# Editing a nanobody against a bacterial chromosome organiser

The starting design is a 117-residue nanobody that meets its target mainly through CDR2 and CDR3. The target is the organiser of the chromosome's terminus macrodomain, from a Gammaproteobacteria bacterium.

Target: MTIEKITMADQFYATQWLHVMLNKDDWLSSQIDQVVKARDEFKKICLANTPDRLNDFCKTWLSPTQWAELDKTITAARERRKSTAEQDEHHAGVNLTHRAKFILERLSKQYDCSISDVIEQHLVDRVNCDLPSN

Starting nanobody: QVQLQESGGGLVQAGGSLRLSCKASGIISNIYDMTWYRQAPGKERELVALIYRGRSAATVDSVKGRFTISRDNVQNTVYLEMNNLKPEDTAVYYCNAESLLTLLDYWGQGTQVTVSS

Structure prediction before any mutation:
Amino acid sequence: MTIEKITMADQFYATQWLHVMLNKDDWLSSQIDQVVKARDEFKKICLANTPDRLNDFCKTWLSPTQWAELDKTITAARERRKSTAEQDEHHAGVNLTHRAKFILERLSKQYDCSISDVIEQHLVDRVNCDLPSN
Amino acid sequence: QVQLQESGGGLVQAGGSLRLSCKASGIISNIYDMTWYRQAPGKERELVALIYRGRSAATVDSVKGRFTISRDNVQNTVYLEMNNLKPEDTAVYYCNAESLLTLLDYWGQGTQVTVSS
């Protein structure tokens, strides 16, 4: 199964996977100046927080083989999310404001994924970008 | 917040050696990717060497065999061992610490290396 592009629901997993792979010896390139350039661009894309920019990064920097590796892992992650949602009616207990719940429900419908997937995708952005220190 | 302090620069004769240090405070340096850059007068800053989490240390070709980057996690310090120095190595040397996880990066103020002929 082949994915056409990284979606908002994929962004958390794809970003985490790429963080690891961009540091691996020679996975991206044996030319370390190219590795530095790709990492600099990747950081800007993480700040922009859009899947379109992440897809453009992958198109620019990944070979077809490297894309196939990412495709395989995203496909597996999509199947895991589908299986969990189908089997798990239990819900981790948290108190949310009505506004927070409304936002999550809107995003869930917009991206056709579970509220848990919305939260996990949004929290990637918080993990990947530190808040300014006080 | 990370603060970086370079040291070990100075004036040295061609063929000599220096060891630069970059001491990181406020974090353990083994969780950041560390890089040395240099900038000669009138030139753009250029990569010299890197030591990333999860890969082998590496140098650019122009200093291969002469420069070595290493890390001491106990001292939270990254070193650049520079041997067989040449006048073209004259520059301000900067260390950089960054993390793809936090997307922050930090720079030292630099240390001057001057190699006289």
């Amino acid at each position: 199964m082949t994915i056409e592009k990284i979606t908002m629901a994929d962004q958390f997993y794809a970003t985490q996977w790429l963080h690891v792979m961009l540091n691996k010896d020679d996975w991206l390139s044996s030319q370390i100046d190219q590795v530095v350039k790709a990492r600099d661009e990747f950081k800007k894309i993480c700040l922009a927080n859009t899947p379109d920019r992440l897809n453009d990064f992958c198109k620019t920097w990944l070979s077809p083989t490297q894309w196939a590796e990412l495709d395989k892992t995203i496909t597996a992650a999509r199947e895991r999310r589908k299986s969990t949602a189908e089997q798990d009616e239990h819900h981790a207990g948290v108190n949310l404001t009505h506004r927070a719940k409304f936002i999550l429900e809107r995003l869930s419908k917009q991206y056709d994924c579970s509220i848990s997937d919305v939260i996990e995708q949004h929290l990637v952005d918080r993990v990947n970008c530190d808040l300014p220190s006080n | 917040q990370v603060q970086l302090q370079e040291s070990g620069g100075g004036l040295v004769q061609a063929g000599g050696s220096l060891r630069l240090s970059c001491k990181a405070s406020g974090i353990i340096s083994n969780i950041y990717d560390m890089t040395w850059y240099r900038q000669a007068p009138g030139k753009e800053r250029e990569l010299v060497a890197l030591i990333y989490r999860g890969r082998s240390a590496a140098t650019v070709d122009s200093v291969k065999g002469r420069f070595t980057i290493s890390r001491d996690n106990v001292q939270n310090t990254v070193y650049l061992e520079m041997n067989n120095l040449k006048p073209e190595d004259t520059a301000v040397y900067y260390c950089n610490a960054e993390s793809l996880l936090t997307l922050l990066d930090y720079w030292g103020q630099g240390t001057q290396v001057t190699v006289s002929s």

Numbering runs sequentially along each chain rather than by an antibody scheme. The binder's CDR2 lies along the target's N23, D25 and D26, while binder L47, L50, A58 and V60 surround target I32. In CDR3, L100 and L103 cover a patch that includes target H19, F42 and C46. The binder's D33 and E98 form salt bridges with target R39, and E98 also pairs with target K43.

Every structure and outcome here is a computer prediction, not a measurement. Each step edits the working design, meaning the best so far.

## Step 1: A58G

The predicted effect of A58G on binding is neutral. Without its methyl group, the position only grazes target I32, and the binder shifts, with Y52 trading target R39 for D25 and V35. The methyl seems dispensable, but A58 stays.

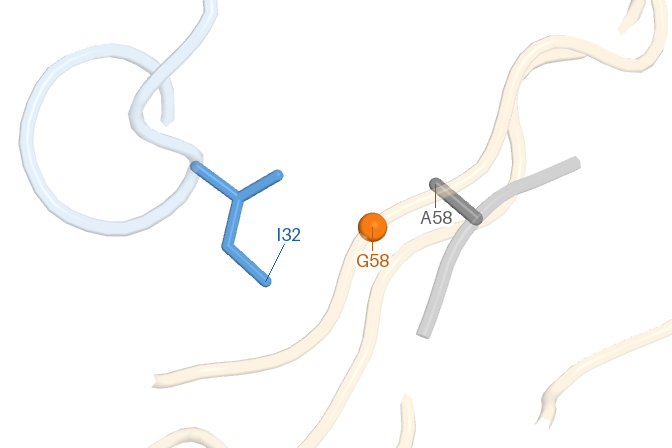
A58G beside target I32, with the old side chain in gray, the new in orange and target residues in blue. The close-ups each come from a single predicted structure, whose polar contacts are dashed; the discussion ignores those that don't recur across predictions.

## Step 2: S56I

Predicted affinity falls after S56I. The serine makes a backbone hydrogen bond to target D25, whereas the variant has no reliable placement. A branched hydrocarbon may suit this acidic loop poorly.

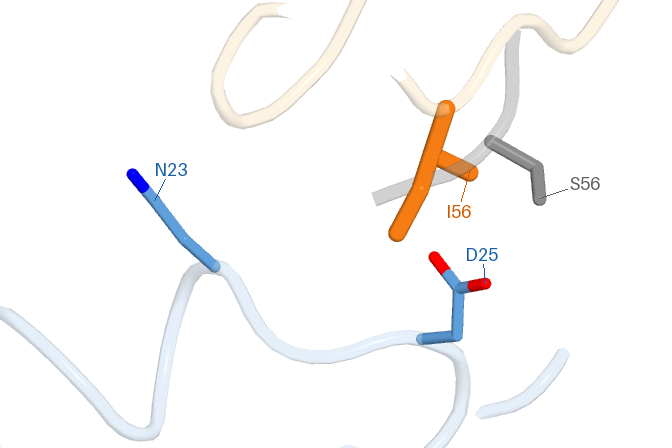
S56I overlaid on the earlier pose, near target N23 and D25.

## Step 3: R53F

With R53F applied, binding is expected to weaken. The arginine has a backbone hydrogen bond to target N23, and the variant cannot be positioned with confidence. Phenylalanine keeps the backbone groups, so that bond alone does not explain the drop.

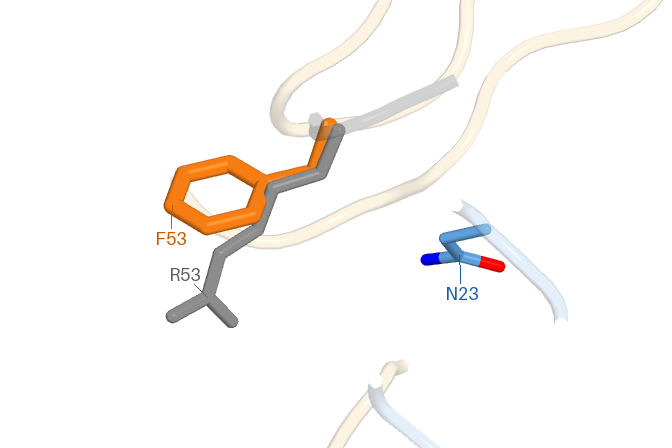
R53F overlaid on the earlier pose, near target N23.

## Step 4: S56K/E98D/T102L

The S56K/E98D/T102L variant's affinity is estimated to be higher than the working design's. K56 replaces serine's backbone hydrogen bond by lying along target D25 and D26 and forming a salt bridge with D26. The shorter D98 keeps its bridge to target K43 but loses R39, and L102 gives up threonine's faint contact with target V127 and N128.

The binder shifts, bringing its Y52 against target D25, D26 and V35. A positive charge beside the acidic loop is a plausible benefit, though no edit is isolated. All three are carried forward.

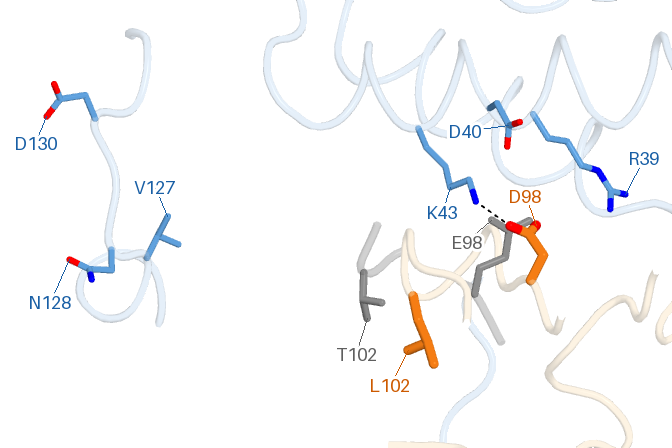
E98D and T102L with target R39, D40, K43, V127, N128 and D130.

## Step 5: Y52F/L100F/L103K

Y52F/L100F/L103K is predicted to be unfavorable for binding. F52 trades target R39 for I32, and F100 reaches target F42 but loses the backbone hydrogen bond to H19. K103 abandons leucine's contacts with target K43 and C46, perhaps because like charges repel, though the blame cannot be divided.

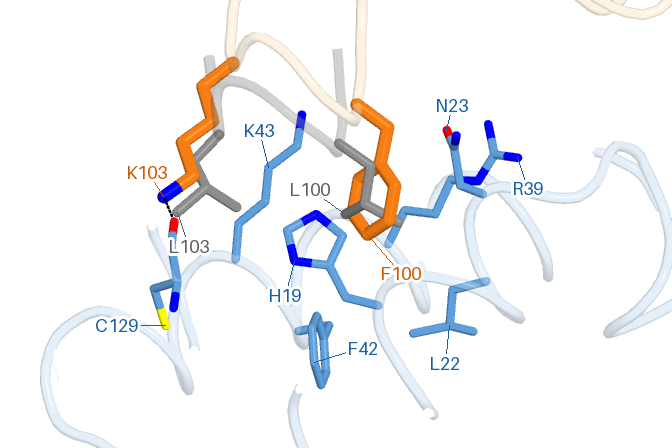
L100F and L103K with target H19, L22, N23, R39, F42, K43 and C129.

## Step 6: Y52R/G54P/L100I

Modelled affinity drops sharply after Y52R/G54P/L100I, and no dependable pose emerges. The edits disturb Y52's broad contact, G54's backbone hydrogen bond to target D25 and L100's seat around target H19. Proline restricts the backbone and lacks an amide hydrogen, making it one suspect.

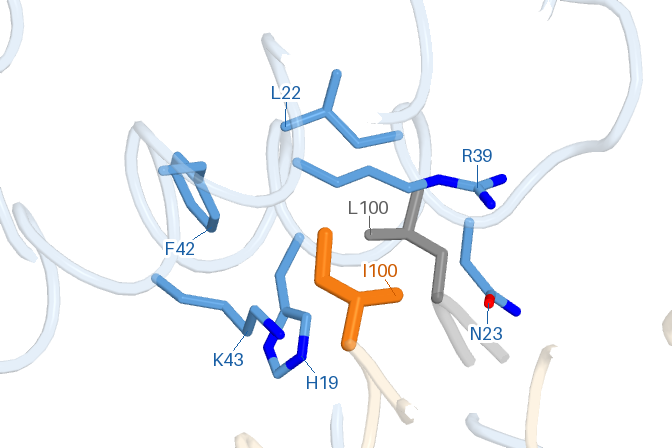
L100I with target H19, L22, N23, R39, F42 and K43.

## Step 7: Y52V/T59I/D98S

With Y52V/T59I/D98S, expected binding is greatly reduced and the placement becomes uncertain. Valine is probably too short to span target D25, D26, V35 and R39 as tyrosine does, and serine cannot keep D98's salt bridge to target K43. The original T59 only brushes target I32.

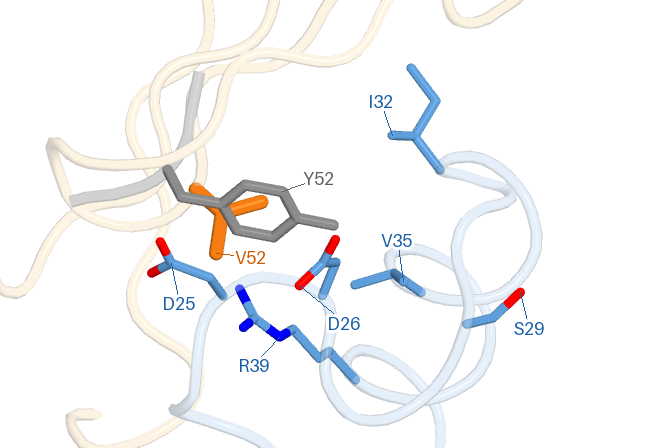
Y52V overlaid on the earlier pose, with target D25, D26, S29, I32, V35 and R39.

## Step 8: D33R/L50R/L104Y

Estimated affinity for D33R/L50R/L104Y is far below the working design's, with no trustworthy pose. Reversing the binder's D33 turns a salt bridge with target R39 into likely repulsion, and L50R puts a charge where leucine meets greasy target I32. Either could matter more than replacing L104, which hardly reaches target K43.

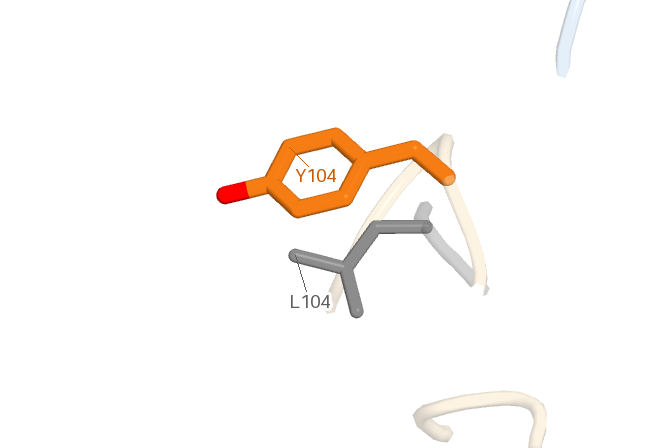
L104Y overlaid on the earlier pose, with no target residue close enough to draw.

## Step 9: K56S/L101S/L103M

The computed effect of K56S/L101S/L103M on binding is unfavorable. Restoring S56 removes the salt bridge to target D26, and binder Y52 also loses that residue. S101 turns a faint contact into a hydrogen bond with target N23, while M103 swaps target C46 for H19. The gains apparently fail to cover the losses.

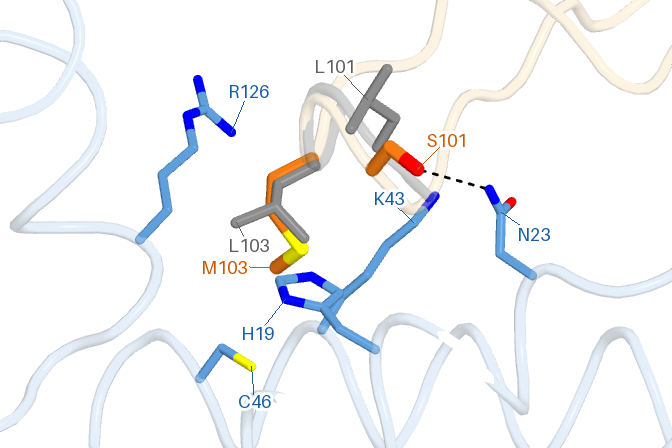
L103M and L101S with target H19, N23, K43, C46 and R126, the old binder overlaid on the new pose.

## Step 10: G54T

Predicted affinity rises after G54T. Glycine offers target D25 only a backbone hydrogen bond, whereas threonine both hydrogen-bonds to it and rests against it. Binder Y52 gains a hydrogen bond to the D25 backbone while releasing target V35 and R39.

This lone edit earns the credit, probably because a small hydroxyl-bearing side chain complements the aspartate. T54 joins the working design.

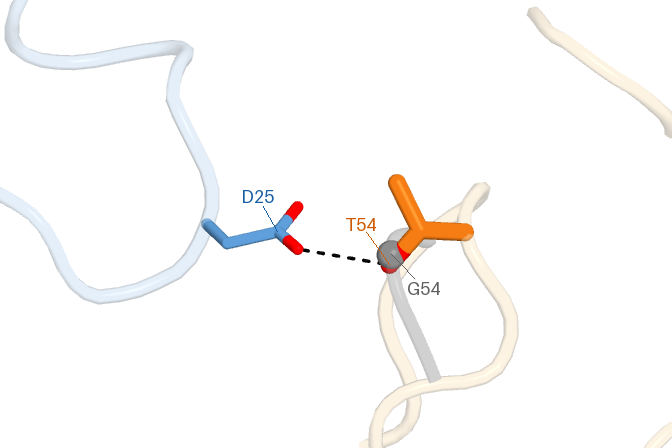
G54T beside target D25.

## Step 11: S99R

With S99R in place, binding is expected to decline. Serine skims target K43, and arginine finds no lasting partner. Extra positive charge near that lysine may be unwelcome, but the contacts offer little explanation.

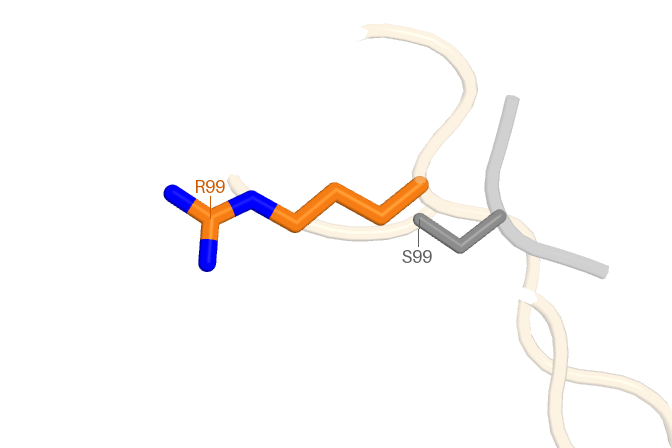
S99R, with no target residue close enough to draw.

## Step 12: D105Q

The D105Q variant's estimated affinity is close to the working design's. Aspartate only grazes target K43, and glutamine sits just as loosely near D40 and K43. Charge seems to matter little at this fringe, and the edit is not kept.

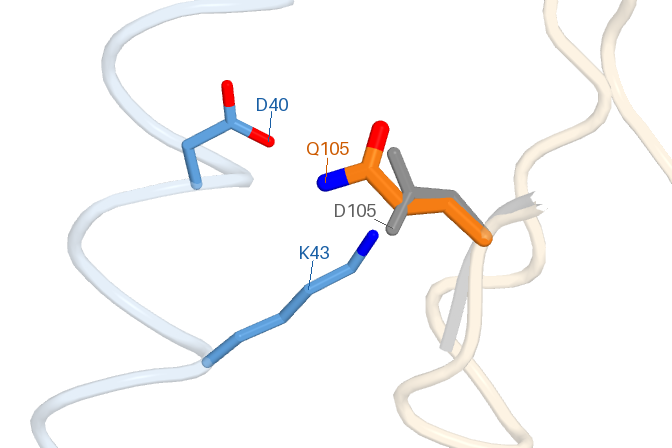
D105Q with target D40 and K43, the old binder overlaid on the new pose.

## Step 13: Y52D/L101Q/L104F

Y52D/L101Q/L104F is predicted to be strongly unfavorable, and its pose is unresolved. Y52D replaces a ring lying against target D25 and D26 with another acid, inviting repulsion. Both leucines have only marginal contacts, so position 52 is the likeliest culprit.

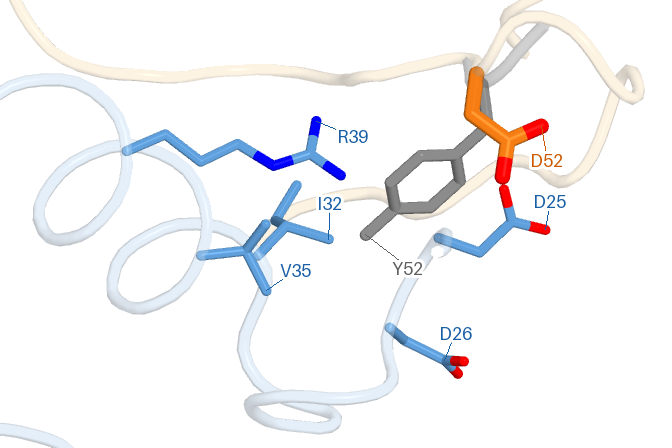
Y52D overlaid on the earlier pose, with target D25, D26, I32, V35 and R39.

## Step 14: A58T

Computed affinity falls steeply after A58T. Threonine presses against target I32, which alanine now only brushes, but binder Y52 loses target D26 and binder R53 approaches the like-charged target R39. Since glycine was tolerated, extra bulk here may push CDR2 out of position. More contact at one residue need not help the whole interface.

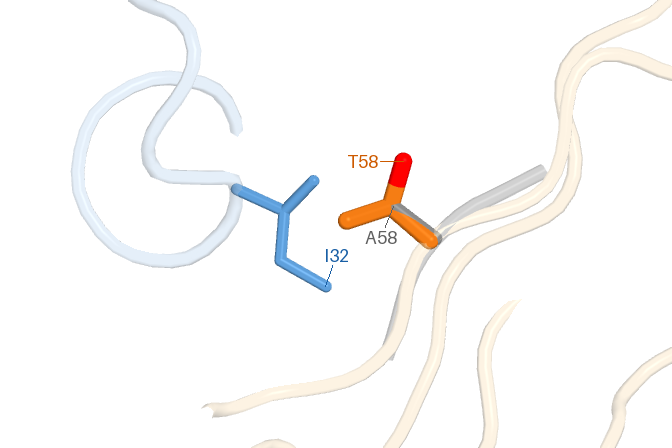
A58T beside target I32.

## Step 15: L100F/L103F/D105E

With L100F/L103F/D105E, binding is predicted to strengthen. F100 retains leucine's contacts, including the backbone hydrogen bond to target H19, and adds F42. F103 keeps target H19, K43 and C46 and adds F42 and C129. E105 loses aspartate's faint contact with target K43.

The two rings plausibly fill this largely hydrophobic patch better than leucines do. L100F also appeared in the weaker step 5 variant, so its value may depend on the accompanying edits. All three are carried forward.

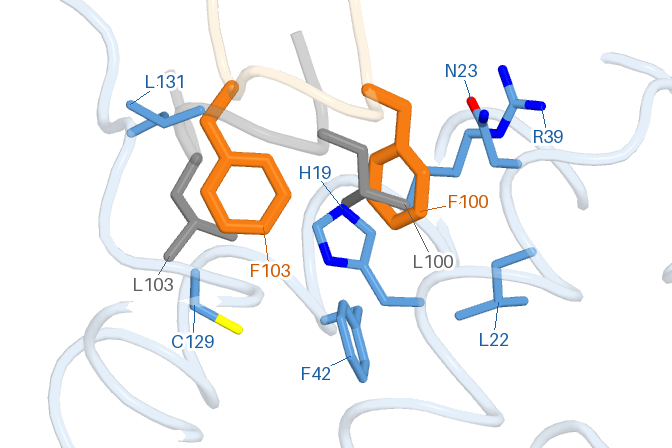
L100F and L103F with target H19, L22, N23, R39, F42, C129 and L131.

## Step 16: A57P/D98E/S99N

Estimated affinity for A57P/D98E/S99N is about level with the working design's. Positions 57 and 99 have no stable target contact before or after. E98 preserves the salt bridge to target K43 but sits near the like-charged D40. Gains at target V36, I32 and H19 may offset looser packing around D26, and the working design stands.

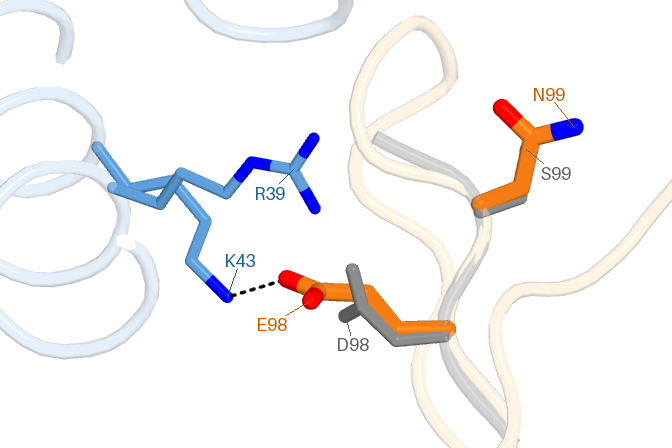
D98E and S99N with target R39 and K43, the old binder overlaid on the new pose.

## Step 17: Y52G/F100L/L101V

The predicted effect of Y52G/F100L/L101V is strongly unfavorable, with no convincing placement. Glycine removes the ring against target D25 and D26, L100 undoes the enlargement that reached target F42, and V101 alters a residue whose backbone bonds to target H19. Earlier designs dock with L100, which casts more suspicion on losing the tyrosine.

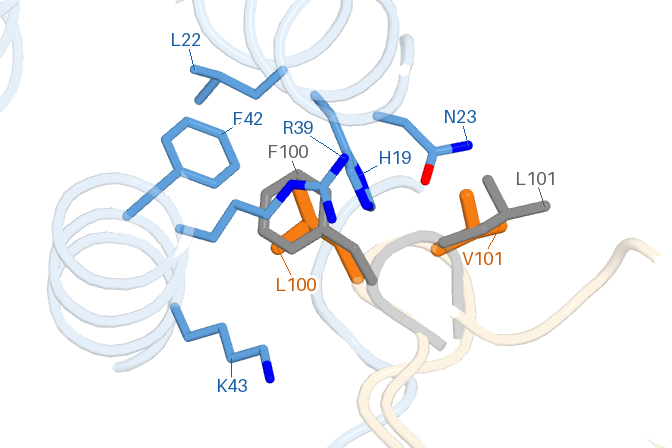
F100L and L101V overlaid on the earlier pose, with target H19, L22, N23, R39, F42 and K43.

## Step 18: F100Y/L102H/F103V

Modelled affinity decreases greatly after F100Y/L102H/F103V. Y100 keeps target L22, N23 and R39 but loses H19, F42 and K43. H102 exchanges leucine's contact with target L131 for a glancing one with S133, and V103 holds none of phenylalanine's contacts. Added polarity and lost bulk together appear to loosen CDR3.

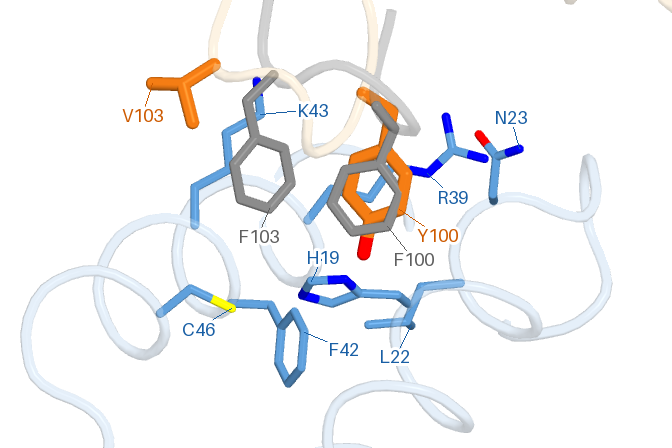
F100Y and F103V with target H19, L22, N23, R39, F42, K43 and C46.

## The final design

The best design comes from step 15 and carries G54T/S56K/E98D/L100F/T102L/L103F/D105E. It is predicted to bind far better than the start, with a confidently modelled interface.

Final nanobody: QVQLQESGGGLVQAGGSLRLSCKASGIISNIYDMTWYRQAPGKERELVALIYRTRKAATVDSVKGRFTISRDNVQNTVYLEMNNLKPEDTAVYYCNADSFLLFLEYWGQGTQVTVSS

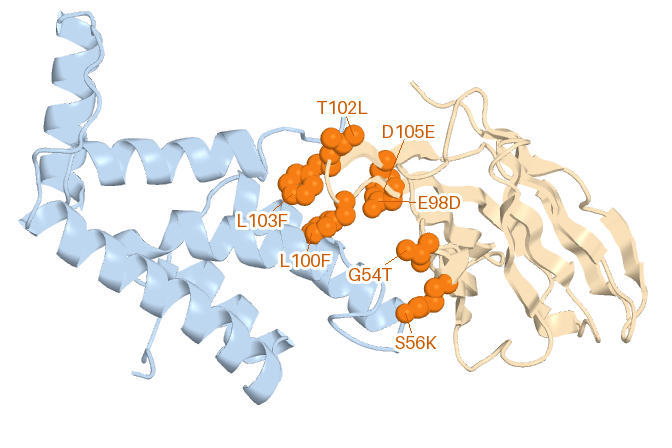
The final complex, with the target pale blue, the binder pale orange and side chains changed from the start as orange spheres.

## What this target wants

At the target's N23, D25 and D26, the predictions favor hydrogen bonding and positive charge, supplied by binder R53, T54 and K56. They also favor keeping Y52, although every replacement for it came alongside other edits.

Over the target's H19, F42, C46 and C129 patch, the best model places large nonpolar rings at binder positions 100 and 103, with L102 against target L131. Acids at binder positions 33 and 98 pair with target R39 and K43, and binder L47, L50 and V60 cover target I32.

The predictions favor keeping binder position 58 small and avoiding F53, I56 and R99. More tentatively, since the evidence comes from combined edits, they argue against proline at 54, arginine at 33 or 50, and a small or charged side chain at 103.